Q: The target is an EthD family reductase from Bacillus sp. EB106-08-02-XG196, possibly one domain of it: MAKMVIMYEEPTDKEKFDQHYFDVHVPLGRKIPNIIKDSVHRVVDSQNTNLNFYLMTILEFENMEKLQEAFANPKQNK

The starting binder is a nanobody: QVQLVESGGGLVQAGGSLRLSCAASGRTSSINVMGWFRQAPGKEREFVAAIILGAGLTYYADSVKGRFTISRDNAKNTVYLQMNSLKPEDTAVYYCAAQVLLGSVNEEENYDYWGQGTQVTVSS

The two are predicted to dock like this:
Amino acid sequence: MAKMVIMYEEPTDKEKFDQHYFDVHVPLGRKIPNIIKDSVHRVVDSQNTNLNFYLMTILEFENMEKLQEAFANPKQNK
Amino acid sequence: QVQLVESGGGLVQAGGSLRLSCAASGRTSSINVMGWFRQAPGKEREFVAAIILGAGLTYYADSVKGRFTISRDNAKNTVYLQMNSLKPEDTAVYYCAAQVLLGSVNEEENYDYWGQGTQVTVSS
């Protein structure tokens, strides 16, 4: 089992970011292969950092190889 | 919010090497992917290489694997493309690009910010 954790900083416009993320990005992300499970978490607070995180996405894959393959479309590598 | 500036392009003989740099400024901590694309005259822009900054995972187009290496500095605001064993078919304008929302690294529609491009010319 391998997991990819993606952190997103607080956007200038939260409503616009949420619309784009859930209406555009998430449907496109469903075309990423090999995902066993995904979750999206609203960040409530960021401590011990000068960065303001807003969302955390966790993507689970069977193994490290399937994770690595997932982020490059084979049709576009040519 | 983010500006990307490429440097290091130029004229080189086949078999030679060049190192491209892409300096990011602005809200650079929001960037999850940095990548390189290239466009030769009369051709569509094509993927070259990318790095997922958080995980350090690297990706390469088949045509450049084993010859090109993408890397980043410790501050993660500059990425490099080391191009070795250059061929005339590597001649192109090379563009640095960045993704905020992580998607497939080799699809140009996923990139939110683009540099102005730097010319690489490989003579035979």

Where do they meet?

A: The binder's CDR3 lies against the target's Tyr8 and helical residues including Phe17, Tyr21, His25 and Phe71. CDR1 reaches target Glu9, and CDR2 sits near Met4 and Gln68. Numbering runs sequentially along each chain, not by an antibody scheme. All structures and outcomes here come from computation rather than experiment.

Q: Binder Leu101 rests against target Tyr8, Phe17, Tyr21 and His25, while Ser104 grazes Ala70 and Phe71. Does Leu101Phe/Ser104Ile give better affinity than the start?

A: Yes, predicted affinity improves, and this becomes the working design. Phe101 adds target His20 to leucine's contacts, and Ile104 meets Lys31, Ile32, Phe71, Ala72 and Asn73. Both probably bury more nonpolar surface, though this step cannot divide the credit.

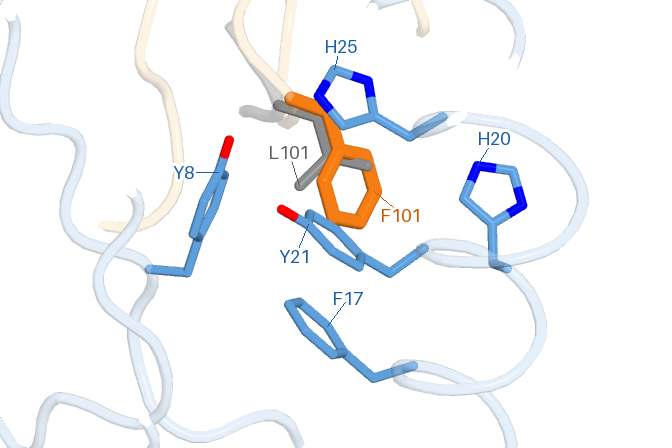
Leu101Phe beside target Tyr8, Phe17, His20, Tyr21 and His25, with the old side chain gray, the new one orange and target residues blue. Here and below, any dashes link polar atoms that lie close in one sampled model; a bond that most other predictions lack is treated as absent in the text.

Q: Binder Asn106 touches target Ala72, Asn73 and Gln76, and hydrogen-bonds to Asn77 and the Asn73 backbone. Is binding lost with Asn106Thr?

A: No, it is predicted to be preserved, and the working design stays. Threonine touches only Ala72, but new contacts from binder Ile104 and Glu107 to target Pro74 may compensate.

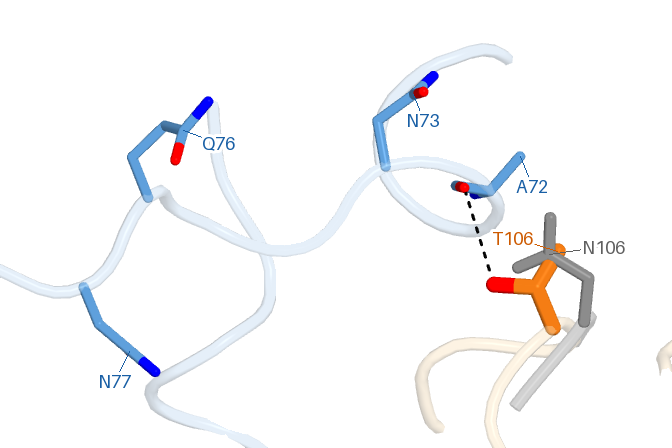
Asn106Thr with target Ala72, Asn73, Gln76 and Asn77.

Q: Binder Glu107 hydrogen-bonds to target Asn73. Briefly, what should Glu107Asp do?

A: It is expected to have no real effect, so glutamate stays. The shorter aspartate loses the bond and only brushes target Gln76, suggesting that this bond contributes little.

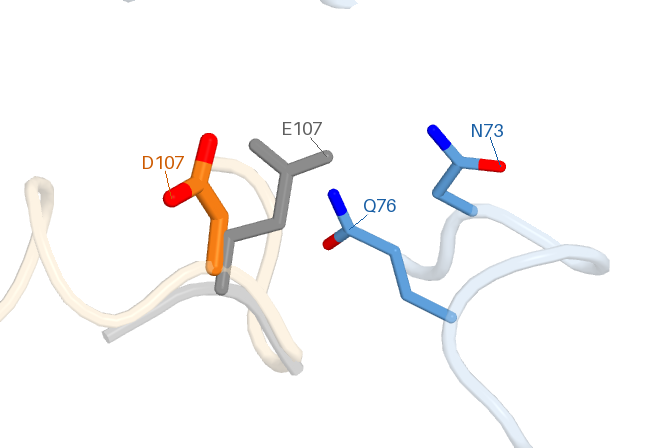
Glu107Asp with target Asn73 and Gln76.

Q: In CDR2, binder Leu57 lies against target Met64 and Gln68. Summarise the consequence of Leu57Tyr.

A: Predicted binding is essentially unaltered, and leucine remains. Tyrosine keeps Gln68 and trades Met64 for Met4 and Leu67, apparently an even exchange of nonpolar contacts.

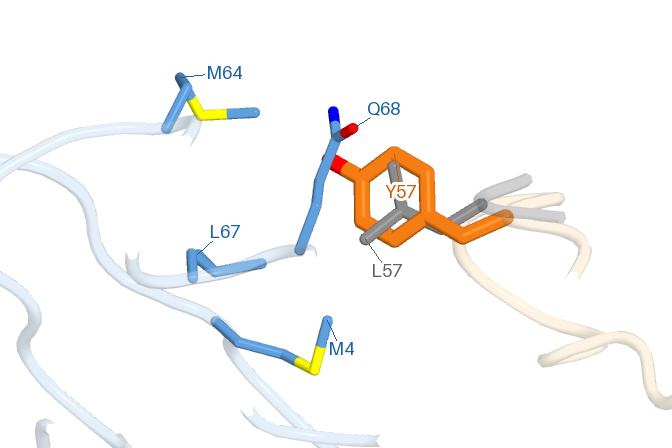
Leu57Tyr with target Met4, Met64, Leu67 and Gln68.

Q: Binder Phe101 sits among target Tyr8, Phe17, His20, Tyr21 and His25. Would Phe101Ser be preferred over the working design?

A: No, the working design is predicted to bind better. Serine reaches only His25, and its hydrogen bond there seems a poor return for leaving an aromatic pocket unfilled.

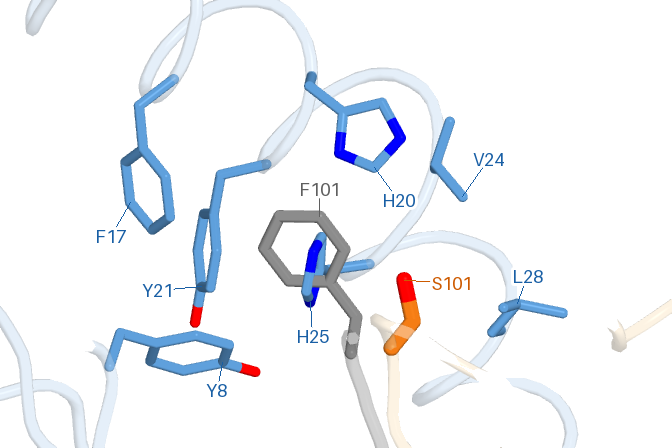
Phe101Ser with target Tyr8, Phe17, His20, Tyr21 and His25.

Q: Binder Leu102 contacts target Met4, Ile6 and Phe71. What is the expected outcome of Leu102Ile?

A: Probably unchanged binding, so leucine is kept. The isomer gives up Met4 but retains Ile6 and Phe71, and this greasy patch seems to accept either shape.

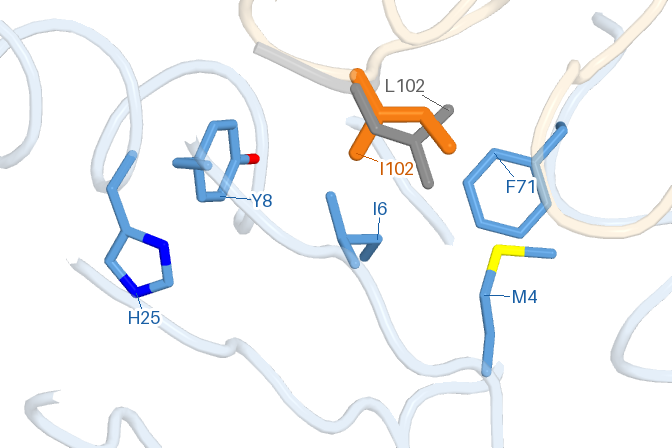
Leu102Ile with target Met4, Ile6 and Phe71.

Q: Binder Asn106 still bonds to target Asn73 and Asn77. Does Asn106Leu give better affinity?

A: No, predicted affinity is poorer, and it is dropped. Leucine is similar in size, but its side chain cannot hydrogen-bond and touches only Ala72. Binder Asp62 also loses its backbone bond to target Asn77. Threonine shed these bonds without penalty, so they are not the whole explanation.

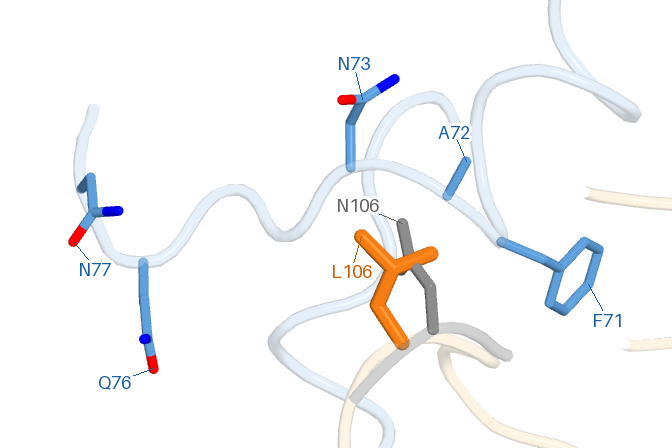
Asn106Leu with target Ala72, Asn73, Gln76 and Asn77.

Q: Binder Glu109 leans on target Leu28 and forms a salt bridge with Lys31. Is binding lost with Glu109Asp?

A: No, it holds in the model, and the working design is unchanged. Aspartate makes no lasting target contact, so the salt bridge looks dispensable, perhaps because water competes for surface charges.

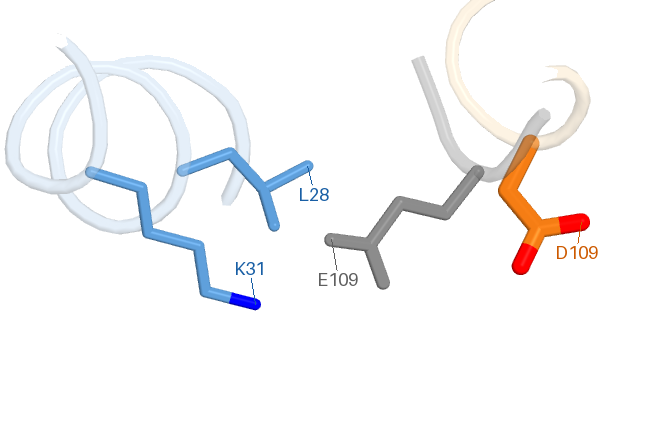
Glu109Asp with target Leu28 and Lys31.

Q: Binder Gly103 makes only glancing contact with target Ile32 and Phe71. In short, what should Gly103Leu do?

A: It is expected to enhance binding, and it joins the working design. Leucine settles against target His25 and Leu28, covering helix surface that glycine has no side chain to reach. That apparently outweighs binder Glu109 losing its Leu28 contact and salt bridge.

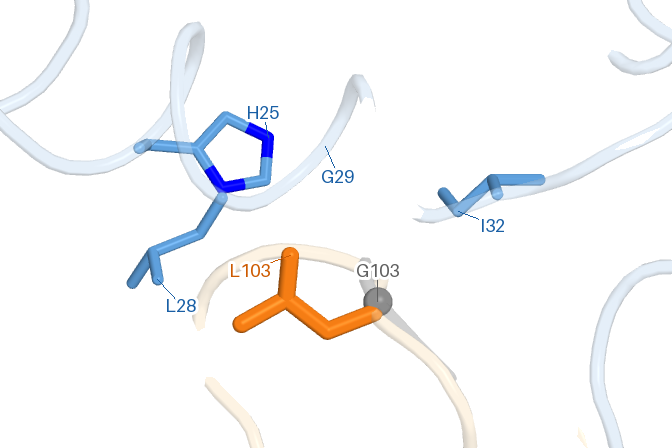
Gly103Leu with target His25, Leu28, Gly29 and Ile32.

Q: With Leu103 in place, binder Asn106 keeps its bonds to target Asn73 and Asn77. Summarise the consequence of Asn106Thr now.

A: Reduced binding is predicted, so asparagine stays. Threonine touches only target Ala72, bonding to its backbone, while binder Asp62 and Glu107 lose hydrogen bonds. The Pro74 contacts gained earlier do not appear, which may be why a substitution tolerated before is costly here.

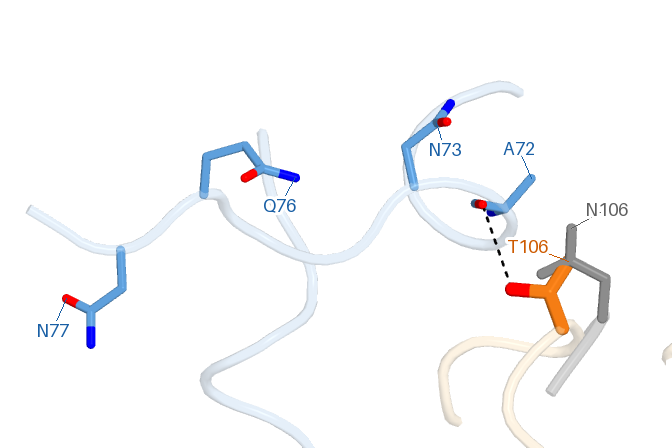
Asn106Thr in the Leu103 design, with target Ala72, Asn73, Gln76 and Asn77.

Q: Binder Asn32 skims target Ile6, Met7 and Tyr8, and Leu103 covers His25 and Leu28. Would Asn32Met/Leu103Phe be preferred?

A: No, neither design is predicted to bind better, and the pair is set aside. Met32 lies against target Ile6 and Tyr8, and Phe103 adds Gly29. The extra contacts bring no net gain, and the individual effects are unknown.

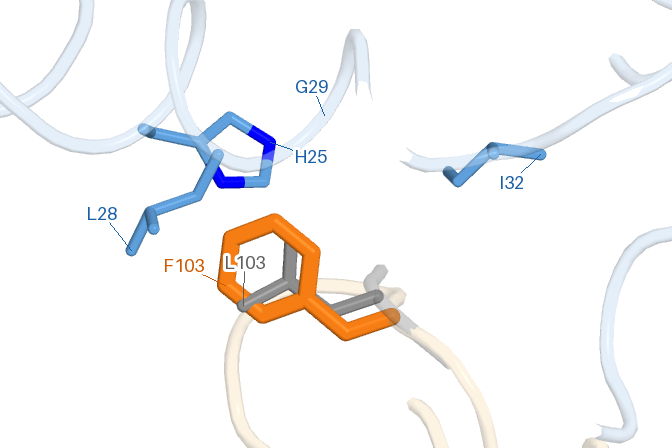
Leu103Phe with target His25, Leu28, Gly29 and Ile32.

Q: Binder Ile104 nestles against target Lys31, Ile32, Phe71 and Ala72. What is the expected outcome of Ile104Asp?

A: Probably much weaker binding, so isoleucine stays. Aspartate contacts Ala72 and bonds to the Asn73 backbone, but abandons Lys31, Ile32 and Phe71. Binder Asp62 and Asn106 also lose their bonds to target Asn77. A carboxylate likely suits this mostly nonpolar spot badly, even with a lysine nearby.

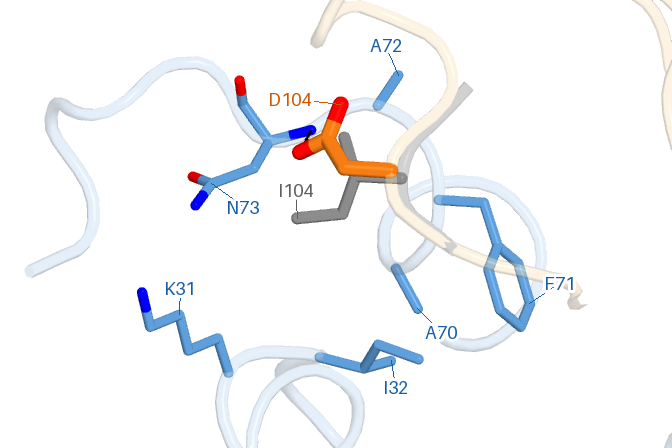
Ile104Asp with target Lys31, Ile32, Phe71, Ala72 and Asn73.

Q: Binder Asn106 spans target Ala72, Asn73, Gln76 and Asn77. Does Asn106Val give better affinity?

A: No, predicted affinity is far poorer, and it is discarded. Valine touches Ala72 alone, and binder Asp62 and Glu107 again lose hydrogen bonds. It resembles threonine without the hydroxyl, so having no polar group may deepen the loss, though the contacts don't explain why it costs more than leucine did.

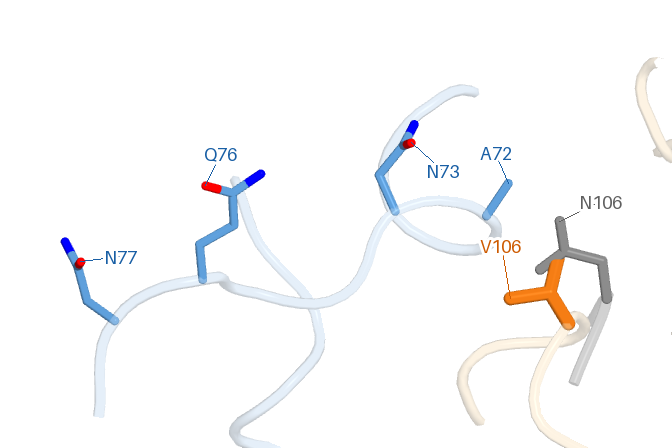
Asn106Val with target Ala72, Asn73, Gln76 and Asn77.

Q: Binder Asn32, in CDR1, still hardly reaches target Ile6, Met7 and Tyr8. Is binding lost with Asn32Gln?

A: No, it is predicted to strengthen, and Gln32 enters the working design. Glutamine hydrogen-bonds to the Met7 backbone and rests against Tyr8. One extra methylene seems to bring the amide within reach of the target's strand.

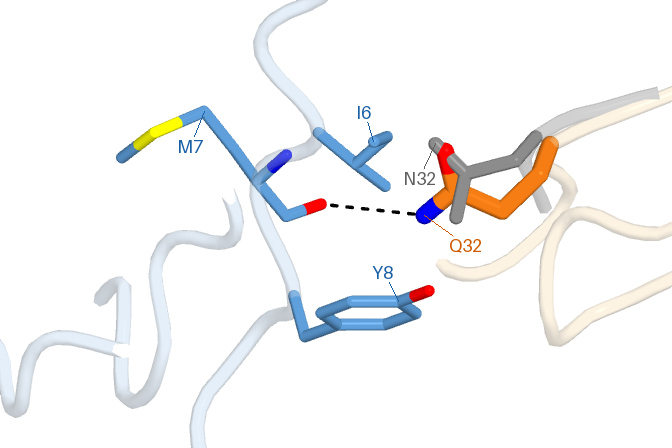
Asn32Gln with target Ile6, Met7 and Tyr8.

Q: Binder Ile52 touches target Phe71, and Phe101 fills the pocket between Tyr8 and His25. Briefly, what should Ile52Val/Phe101Tyr do?

A: It is expected to diminish binding, so neither substitution is kept. The shorter valine loses steady contact with the target, while tyrosine keeps the ring's partners. The lost Phe71 contact, a poorly accommodated hydroxyl, or both could be responsible.

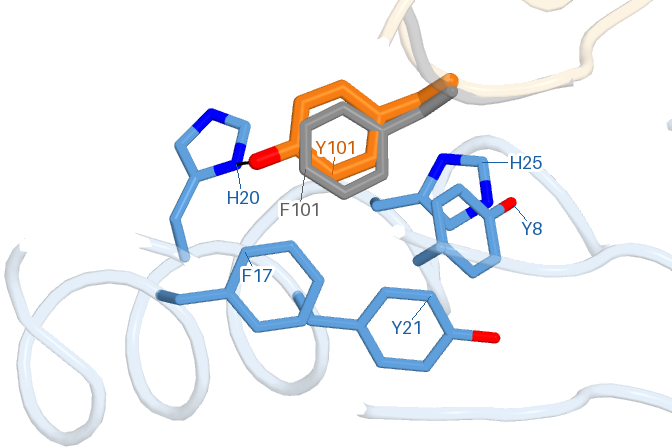
Phe101Tyr with target Tyr8, Phe17, His20, Tyr21 and His25.

Q: The amide of binder Asn106 links target Asn73 and Asn77. Summarise the consequence of Asn106Ser.

A: Predicted binding is greatly reduced, and asparagine remains. Serine keeps the Asn73 backbone bond but loses Ala72, Gln76 and Asn77, and binder Asp62 also parts from Asn77. Polarity alone seems insufficient without asparagine's reach.

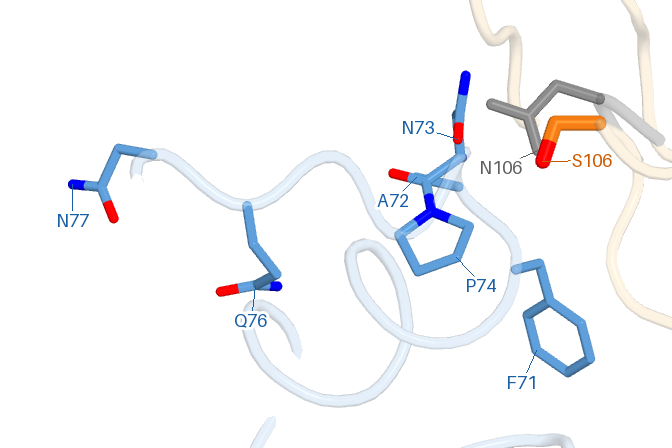
Asn106Ser with target Ala72, Asn73, Gln76 and Asn77.

Q: Binder Phe101 is surrounded by the rings of target Tyr8, Phe17, His20, Tyr21 and His25. Would Phe101Glu be preferred?

A: No, the working design is predicted to bind far better. Glutamate bonds to His20 and touches His25 but loses the other rings, and binder Gln32 and Leu103 each lose a contact. As with serine, a hydrogen bond seems unable to replace ring packing, and burying a charge probably adds to the cost.

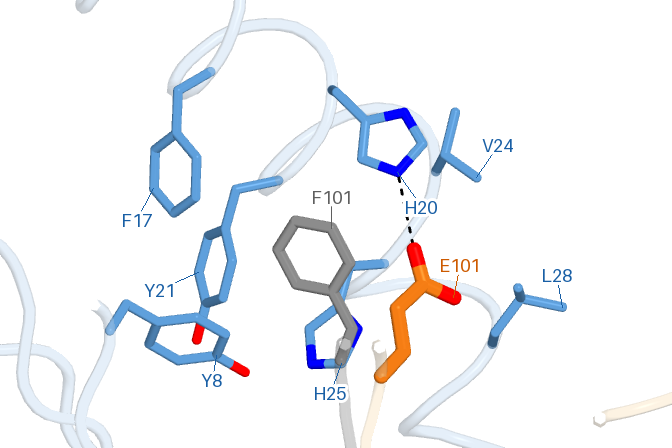
Phe101Glu with target Tyr8, Phe17, His20, Tyr21 and His25.

Q: Binder Leu102 lies on target Ile6 and Phe71, and Asn106 bonds to Asn73 and Asn77. What is the expected outcome of Leu102Asn/Asn106Gln?

A: Probably much weaker binding, and the pair is dropped. The variant cannot be placed reliably on the target, so its contacts are unknown. A polar residue on a greasy patch or an overlong amide could each hurt, and neither can be singled out.

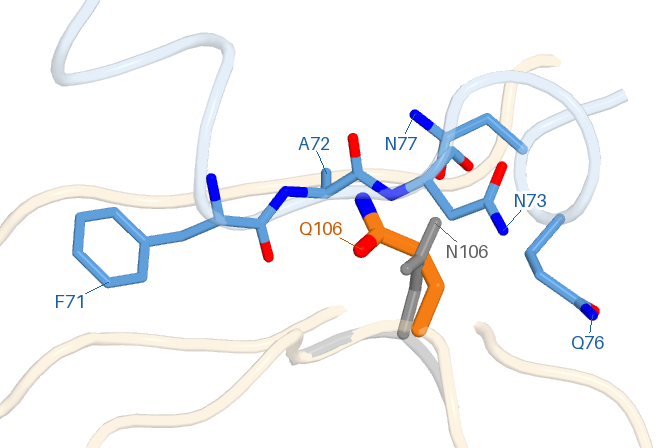
Asn106Gln, laid onto the earlier design's pose, with target Ala72, Asn73, Gln76 and Asn77.

Q: Which design is best overall?

A: The one carrying Asn32Gln/Leu101Phe/Gly103Leu/Ser104Ile. It is predicted to bind far better than the start, with moderate confidence in the modelled interface.

Its sequence is: QVQLVESGGGLVQAGGSLRLSCAASGRTSSIQVMGWFRQAPGKEREFVAAIILGAGLTYYADSVKGRFTISRDNAKNTVYLQMNSLKPEDTAVYYCAAQVFLLIVNEEENYDYWGQGTQVTVSS

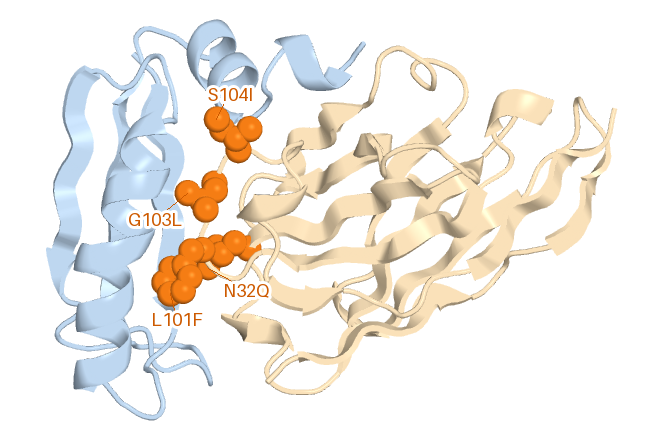
The whole final complex, target pale blue and binder pale orange, with side chains that differ from the start as orange spheres.

Q: What does this target want from a binder?

A: The predictions favor a hydrophobic CDR3 core: phenylalanine at 101 in the target's aromatic pocket, leucine or isoleucine at 102 over Ile6 and Phe71, leucine at 103 against His25 and Leu28, and isoleucine at 104 beside Ile32 and Phe71. Around it they favor amides of the right length, with binder Gln32 reaching the target's Met7 backbone and Asn106 linking Asn73 and Asn77. Binder positions 57, 107 and 109 tolerate the substitutions tried. The predictions argue against serine or glutamate at 101, aspartate at 104, and replacing Asn106, even with another polar residue.